Mutational analysis of a minibinder designed against NphR

The target was NphR, a transcriptional activator from Pseudomonadota, and the sequence used may represent only one domain of it. Its binding site was formed mainly by helices and loops, and combined exposed hydrophobic side chains with several arginines. The binder was a helical protein of 78 residues. None of the binders described here was made or assayed, so all structures and effects on binding are predictions.

Target sequence: MNEPGFRIRRLSGLGVEIVEADSDRSFARHIHEQFGIGQILQGAQRSASGRGQVQAQAGDLISLNPGEVHDGAPLGGNARRWRMLYFEPERIAQAFADMASDGGPTPSELAYPVLRKRQASHAFAALYRAIAQPGMPAAQLAGEQTLPVLLAHLLEQRPGKPLAAGNGASRAKALIDDDPMAPLTLALLAEQAQLSRFQLVRAFSRLTGLTPHAYLLQRRLLKARQLVAAGLPLAEAAATAGFADQSHMSRHFVRCFGFTPGLYARPGR

Starting binder sequence: SDAEVQEAIDKTKALIDEIRSLIDGNSDDSQEMKDAKEFFRELGKRYEFYSELKDPANLDQVYDDLLDLKKEFKEMFL

Predicted starting complex, target first:
Amino acid sequence: MNEPGFRIRRLSGLGVEIVEADSDRSFARHIHEQFGIGQILQGAQRSASGRGQVQAQAGDLISLNPGEVHDGAPLGGNARRWRMLYFEPERIAQAFADMASDGGPTPSELAYPVLRKRQASHAFAALYRAIAQPGMPAAQLAGEQTLPVLLAHLLEQRPGKPLAAGNGASRAKALIDDDPMAPLTLALLAEQAQLSRFQLVRAFSRLTGLTPHAYLLQRRLLKARQLVAAGLPLAEAAATAGFADQSHMSRHFVRCFGFTPGLYARPGR
Amino acid sequence: SDAEVQEAIDKTKALIDEIRSLIDGNSDDSQEMKDAKEFFRELGKRYEFYSELKDPANLDQVYDDLLDLKKEFKEMFL
Repeated sequence: MNEPGFRIRRLSGLGVEIVEADSDRSFARHIHEQFGIGQILQGAQRSASGRGQVQAQAGDLISLNPGEVHDGAPLGGNARRWRMLYFEPERIAQAFADMASDGGPTPSELAYPVLRKRQASHAFAALYRAIAQPGMPAAQLAGEQTLPVLLAHLLEQRPGKPLAAGNGASRAKALIDDDPMAPLTLALLAEQAQLSRFQLVRAFSRLTGLTPHAYLLQRRLLKARQLVAAGLPLAEAAATAGFADQSHMSRHFVRCFGFTPGLYARPGR
Repeated sequence: SDAEVQEAIDKTKALIDEIRSLIDGNSDDSQEMKDAKEFFRELGKRYEFYSELKDPANLDQVYDDLLDLKKEFKEMFL
């Protein structure tokens, strides 16, 4: 199994996971449960999300929101090197709440999948250093002071979001999100959405970037990732998360995250 | 690797050809069949895009989506 170029450190006390990567692998469309903020250090990447297709090169920041379907591939076929901070949603939600100062709505999402801005890159580098050097109380305080500065760069200023139209695809997504372990079939989801099966598949794909079944597997994969991080044996994590077996889980894990569940199971220093 | 990419391309093309034969062999003119054909066309576009990019992870995902399409097509029309 090929694992070169990935290092993972889980800093549970800080609500942060660090991933450092150097890889030429492409990652299929997937989601995370955390907010992700990262920096391309070398090479370039192409990615697609709900805001279209974007490119990031060395020096650029990248970001992703919880539940956001996205992919990633090296641009030009060469490896790229990058580093990521994955924040538990509660950590970012608190920072967003603290940043809401004018009686307007509290921020809820990062605005820029790619951001090319020197001040933001500097803030990220400072935050990364503060988080990556454990055991330094002054470093932890500096990290807490730096995070709001970084987040401010990743929020857009806008008068307000347009209201999204509800539809049957949104109901099908809510049913999956409510209980991804339920025995949900396309027929059942289509019935609840008041759509035919292929109407649902197309509408759901436009809404999320994935088919209903692919999205269900993503939610199950996120459960498996939590169980692996908690120390469950891989076969047990796969069974508990609703995969056919460990090999089935591992294939999706590598396709989406680029590293094996075994690598993820071993905590960083 | 180039071999991994070519394997993903070849197996996905074979599945596309198989599904095309199932669709062409069916005279159903319902809206459900039209929606199935349009989804199949959309997957074909994704196949072409990721084949050109030599992206095996996304080709494998297209393959899985095509398997799901084949299963649902057989349930609804066969």

In the starting model, the binder's second and third helices lay against the target, extending from the region of target Phe198 to the loop spanning target Ser26 to Arg29. Each candidate was built on the working design, meaning the best design so far, and compared with it. All mutations were in the binder.

1. Mutating phenylalanine 39 to arginine and aspartate 68 to alanine gave a candidate that ranked far worse. Binder Phe39 had rested against target Phe198, Val201, Arg202 and Thr211, while Asp68 had hydrogen-bonded to target His213. The candidate could not be placed reliably on the target. A positive charge in a largely nonpolar patch beside an arginine was a plausible cause, although the lost histidine contact may also have mattered.

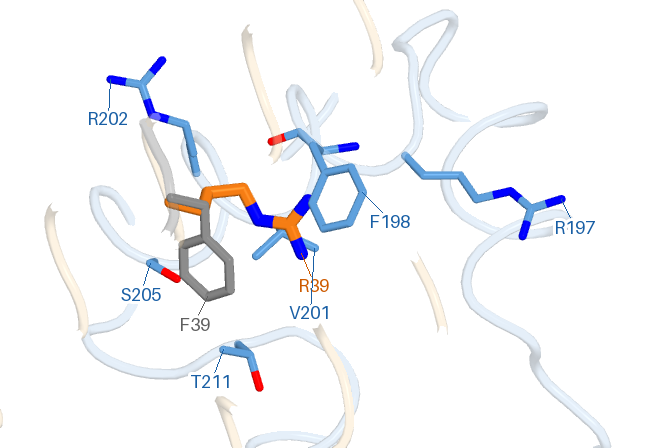
Phenylalanine 39 to arginine, overlaid on the earlier pose near target Phe198, Val201, Arg202 and Thr211, with the old side chain in gray, the new in orange and target residues in blue. The close-ups each come from a single predicted structure, whose polar contacts are dashed; the text counts only contacts that most of the models share.

2. With aspartate 60 changed to asparagine, predicted affinity fell. Both side chains only grazed target Arg255. The mutation removed a negative charge near that arginine, but the contacts themselves offered no explanation.

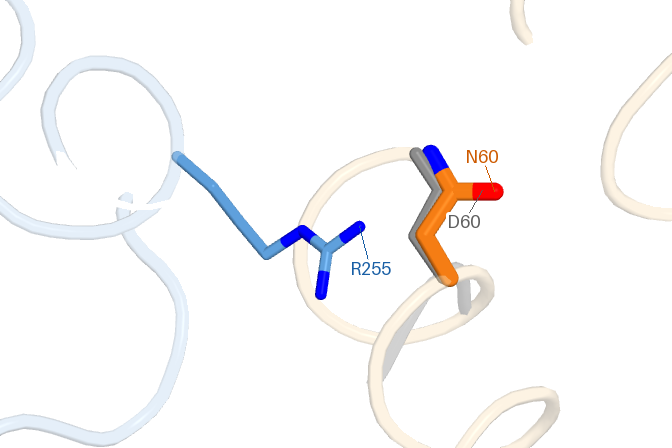
Aspartate 60 to asparagine, beside target Arg255.

3. Arginine 46 to leucine, together with alanine 57 to leucine, scored far below the working design. Binder Arg46 had sat close to the like charge of target Arg29, and Ala57 had fitted against target Ser26, Phe27 and Ala28. No dependable binding mode emerged. Removing a repulsion would ordinarily help, so the larger side chain at position 57 may have crowded the loop, though neither mutation was examined alone.

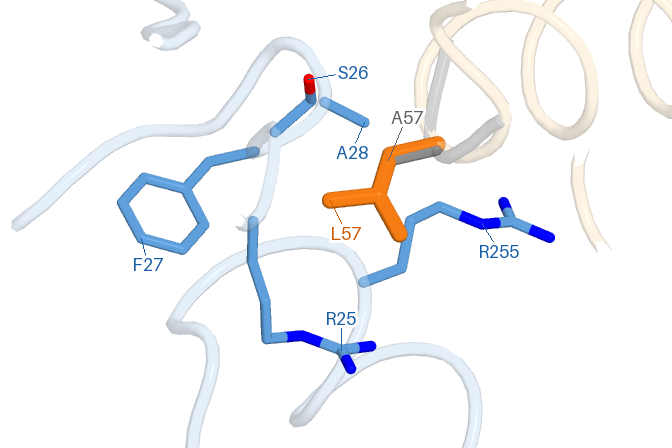
Alanine 57 to leucine, overlaid on the earlier pose beside target Ser26, Phe27 and Ala28.

4. The pairing of tyrosine 50 to serine with aspartate 65 to leucine was computed to be highly unfavorable. Binder Tyr50 had made only glancing contact with target Arg29 and Asp71, whereas Asp65 had hydrogen-bonded to target Thr211. The candidate's position on the target was again uncertain. A leucine side chain cannot form that bond, and losing the tyrosine ring may have compounded the damage.

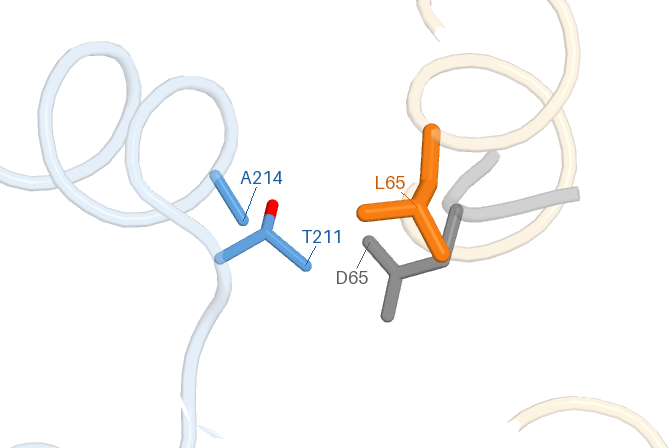
Aspartate 65 to leucine, near target Thr211 and Ala214.

5. Predicted affinity decreased sharply when glutamate 32 was mutated to alanine and phenylalanine 73 to leucine. Both positions merely brushed target Phe198, before and after. Elsewhere, however, binder Phe39 lost its packing against Phe198, and Met76 lost contact with target Arg197. These peripheral residues may therefore have helped to position neighbors that engaged the target directly.

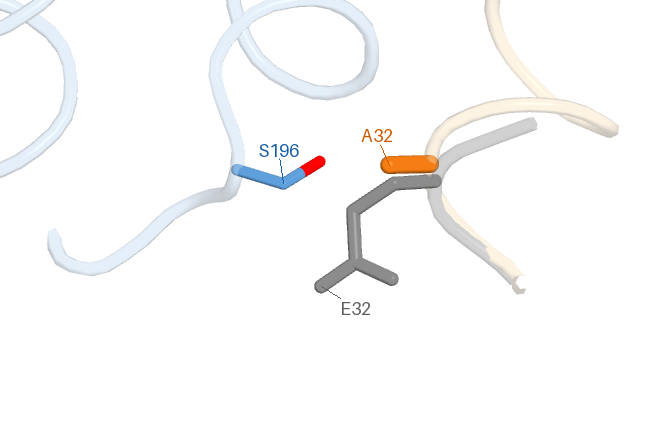
Glutamate 32 to alanine, near target Ser196.

6. A candidate carrying aspartate 60 to tryptophan, leucine 67 to lysine and aspartate 68 to phenylalanine ranked better and became the working design. Binder Trp60 lay against target Arg255, which the aspartate had hardly reached. Phe68 gave up the hydrogen bond to target His213 but packed against both His213 and Leu186. Position 67 had no persistent target contact in either form. Aromatic rings suit both arginine and hydrophobic surfaces, so the added packing probably helped, although the three contributions could not be separated.

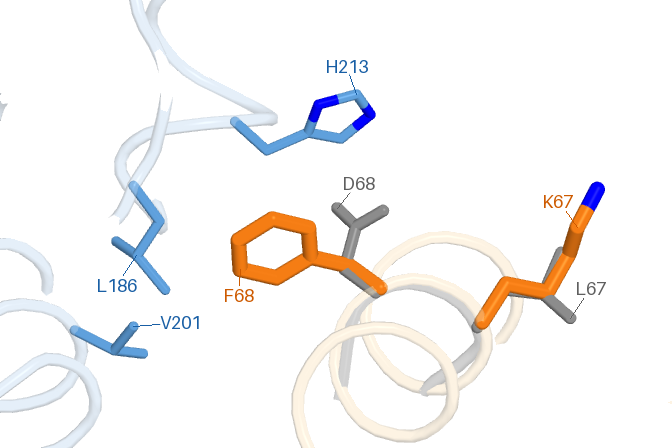
Aspartate 68 to phenylalanine and leucine 67 to lysine, with target Leu186, Val201 and His213.

7. Changing aspartate 64 to methionine and aspartate 65 to glutamate caused predicted affinity to fall. Binder Glu65 preserved the hydrogen bond to target Thr211. Met64 traded a salt bridge with target Arg255 for packing against target His213, Ala214 and Leu217. The new nonpolar contacts may not have repaid the lost ion pair, or the longer glutamate may have fitted less comfortably.

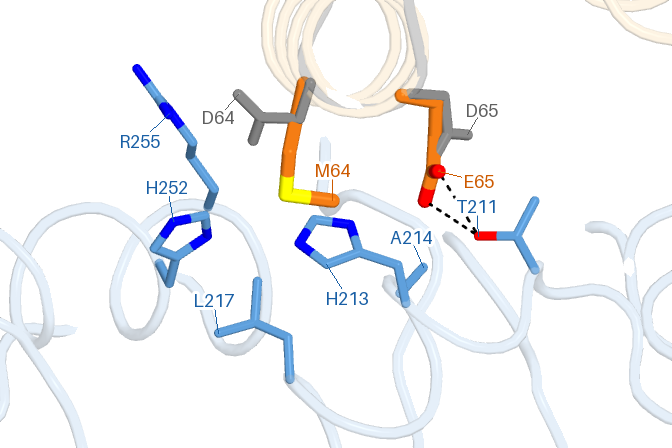
Aspartate 64 to methionine and aspartate 65 to glutamate, with target Thr211, His213, Ala214, Leu217 and Arg255.

8. The combination of aspartate 35 to glutamate, phenylalanine 39 to tryptophan and aspartate 55 to serine scored below the working design. Binder Glu35 gained a salt bridge with target Arg202, and Trp39 added contact with the same arginine while keeping the phenylalanine's partners. Against this, Ser55 could not maintain the aspartate's salt bridge with target Arg46, and binder Leu69 lost contact with target Phe198. These losses apparently outweighed the gains.

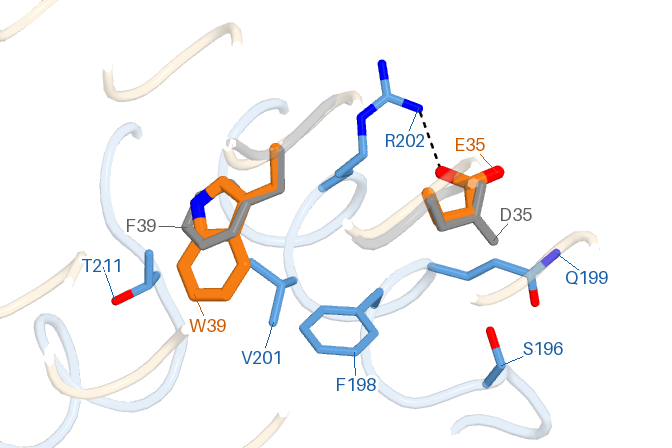
Phenylalanine 39 to tryptophan and aspartate 35 to glutamate, with target Phe198, Gln199, Val201, Arg202 and Thr211.

9. Phenylalanine 39 to isoleucine with glutamate 72 to leucine ranked far worse. Binder Ile39 still met target Phe198 and Val201 but touched Arg202 in place of Thr211. Leu72 retained the packing against target Leu186 and Phe198 while forfeiting the salt bridge to target Arg197. Meanwhile, binder Asp35 replaced Glu42 as the salt-bridge partner of Arg202. Hydrophobicity alone thus seemed insufficient to replace the aromatic ring, the negative charge, or both.

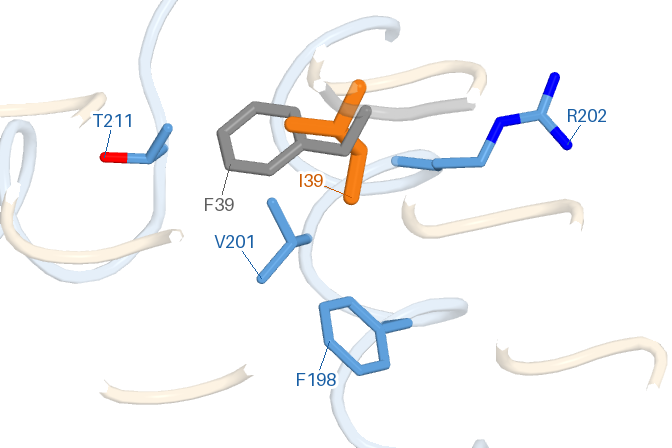
Phenylalanine 39 to isoleucine, among target Phe198, Val201, Arg202 and Thr211.

10. When glutamate 42 was mutated to threonine and leucine 53 to glutamate, predicted affinity rose, and both mutations were carried forward. Binder Thr42 gave up the salt bridge to target Arg202, and Glu38 also lost contact with that residue. Glu53, like the leucine, only skirted target Arg46, although it formed a salt bridge there in later models. The immediate contacts did not explain the gain, but an acid near this arginine may have been electrostatically favorable.

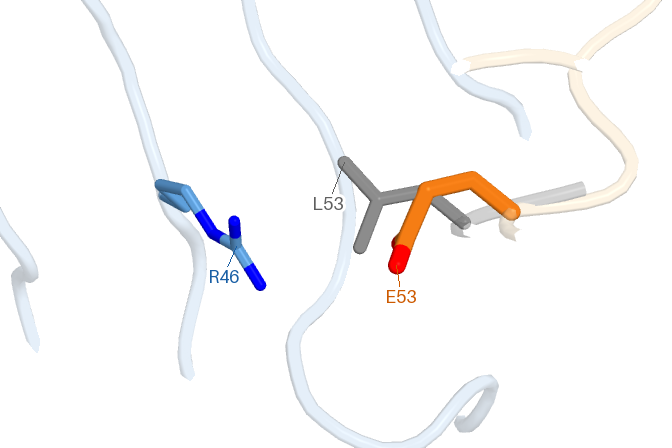
Leucine 53 to glutamate, beside target Arg46.

11. Proline 56 to aspartate scored above the working design and was retained. Neither residue made lasting contact with the target. Nearby, binder Asp55 regained its salt bridge with target Arg46, and Asn58 formed hydrogen bonds to target Asp71 and the backbone of Arg29. The effect was probably indirect, with the altered start of the third helix allowing adjacent polar groups to align better.

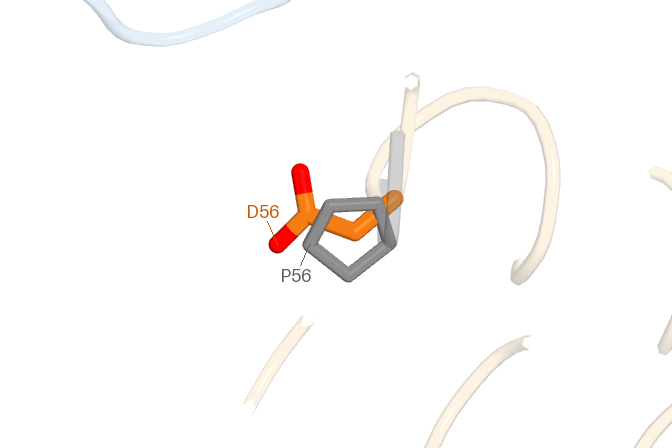
Proline 56 to aspartate, with no target residue near enough to be shown.

12. Mutating glutamate 53 to glutamine, tryptophan 60 to aspartate and phenylalanine 68 to leucine was computed to be unfavorable. Binder Gln53 touched target Arg46 without the former salt bridge, while Asp60 stayed in contact with target Arg255. Leu68 lost target Leu186 and scarcely reached His213. Hydrogen bonds from binder Asn58 to target Asp71 and from binder Gln61 to target Arg29 also disappeared. A restored salt bridge between binder Asp64 and Arg255 seemingly did not compensate.

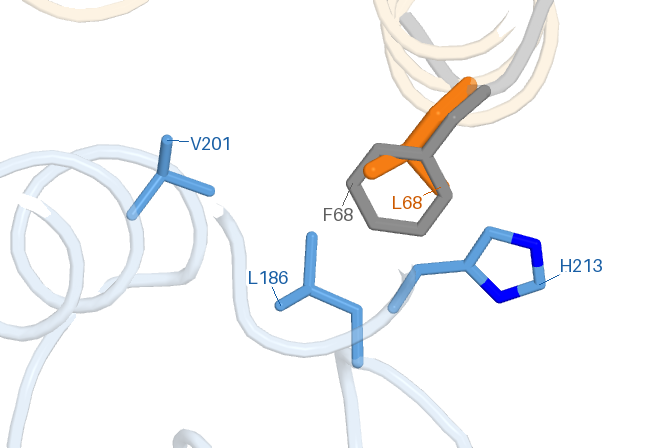
Phenylalanine 68 to leucine, with target Leu186, Val201 and His213.

13. After alanine 36 was changed to glutamate and methionine 76 to isoleucine, predicted affinity decreased greatly. Both original residues had packed against target Phe198. Binder Glu36 made no stable target contact, Ile76 kept only target Arg197, and Leu69 also came away from Phe198. Despite a new salt bridge between binder Glu4 and target Arg25, dismantling this hydrophobic enclosure was the likely cost.

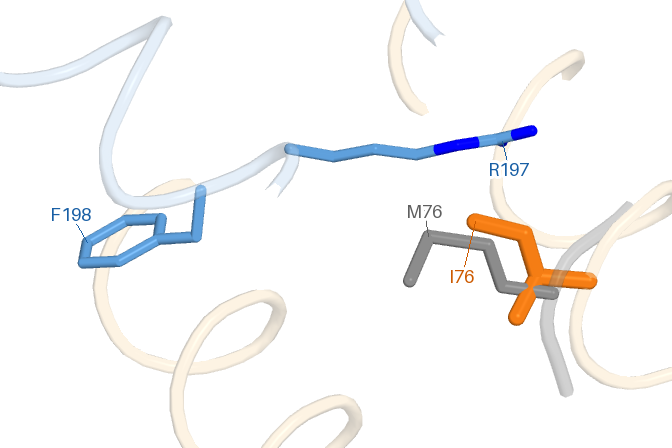
Methionine 76 to isoleucine, beside target Arg197 and Phe198.

14. Aspartate 65 to threonine, combined with glutamate 72 to isoleucine, ranked far worse. Binder Thr65 lost the hydrogen bond to target Thr211, and Ile72 packed against target Leu186 and Phe198 but could not pair with Arg197. Binder Gln61 also lost a hydrogen bond to target Arg29. As in candidates 4 and 9, removing an acid at position 65 or 72 accompanied a large decline, suggesting that their polar interactions mattered.

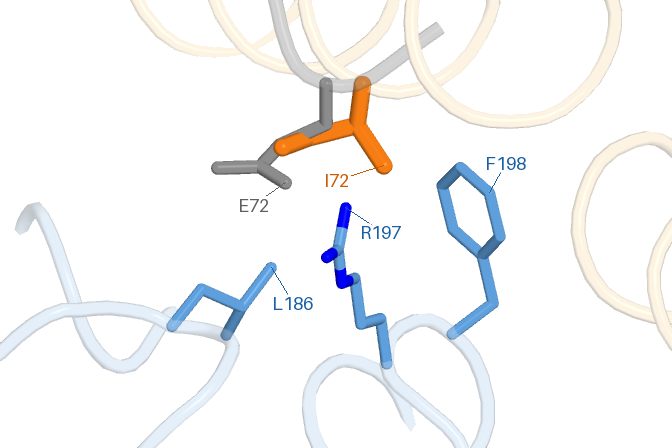
Glutamate 72 to isoleucine, with target Leu186, Arg197 and Phe198.

The best design overall was candidate 11, which ranked far better than the starting binder and had a confidently predicted interface. It carried the mutations to Thr42, Glu53, Asp56, Trp60, Lys67 and Phe68.

Final binder sequence: SDAEVQEAIDKTKALIDEIRSLIDGNSDDSQEMKDAKEFFRTLGKRYEFYSEEKDDANLWQVYDDLKFLKKEFKEMFL

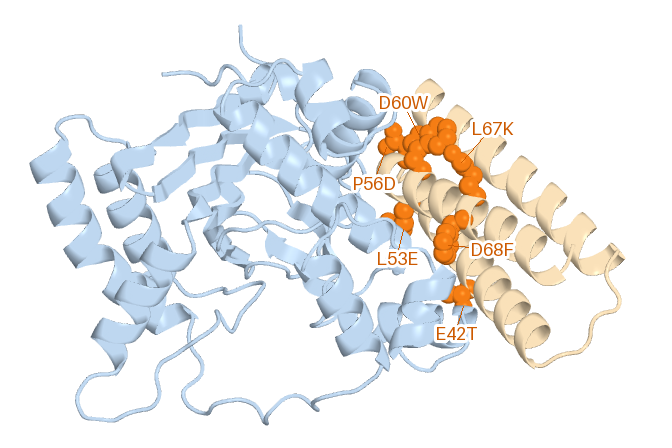
The final complex, with the target in pale blue, the binder in pale orange and side chains differing from the start as orange spheres.

Taken together, the predictions favored a binder that enclosed target Phe198 with Ala36, Phe39, Leu69 and Met76, and placed aromatic rings at position 60, against target Arg255, and position 68, against target Leu186 and His213. They also favored acids at binder positions 72 and 75 for target Arg197, at 53 and 55 for target Arg46, and at 65 for target Thr211. The target loop around Ala28 was best met by a small residue at binder position 57 and hydrogen-bonding amides at 58 and 61, with aspartate preferred over proline at 56. The salt bridge to target Arg202 appeared dispensable. Most mutations were assessed in combination, but the predictions argued against charge at binder positions 36 or 39, bulk at 57, and the loss of the acids at 65 and 72.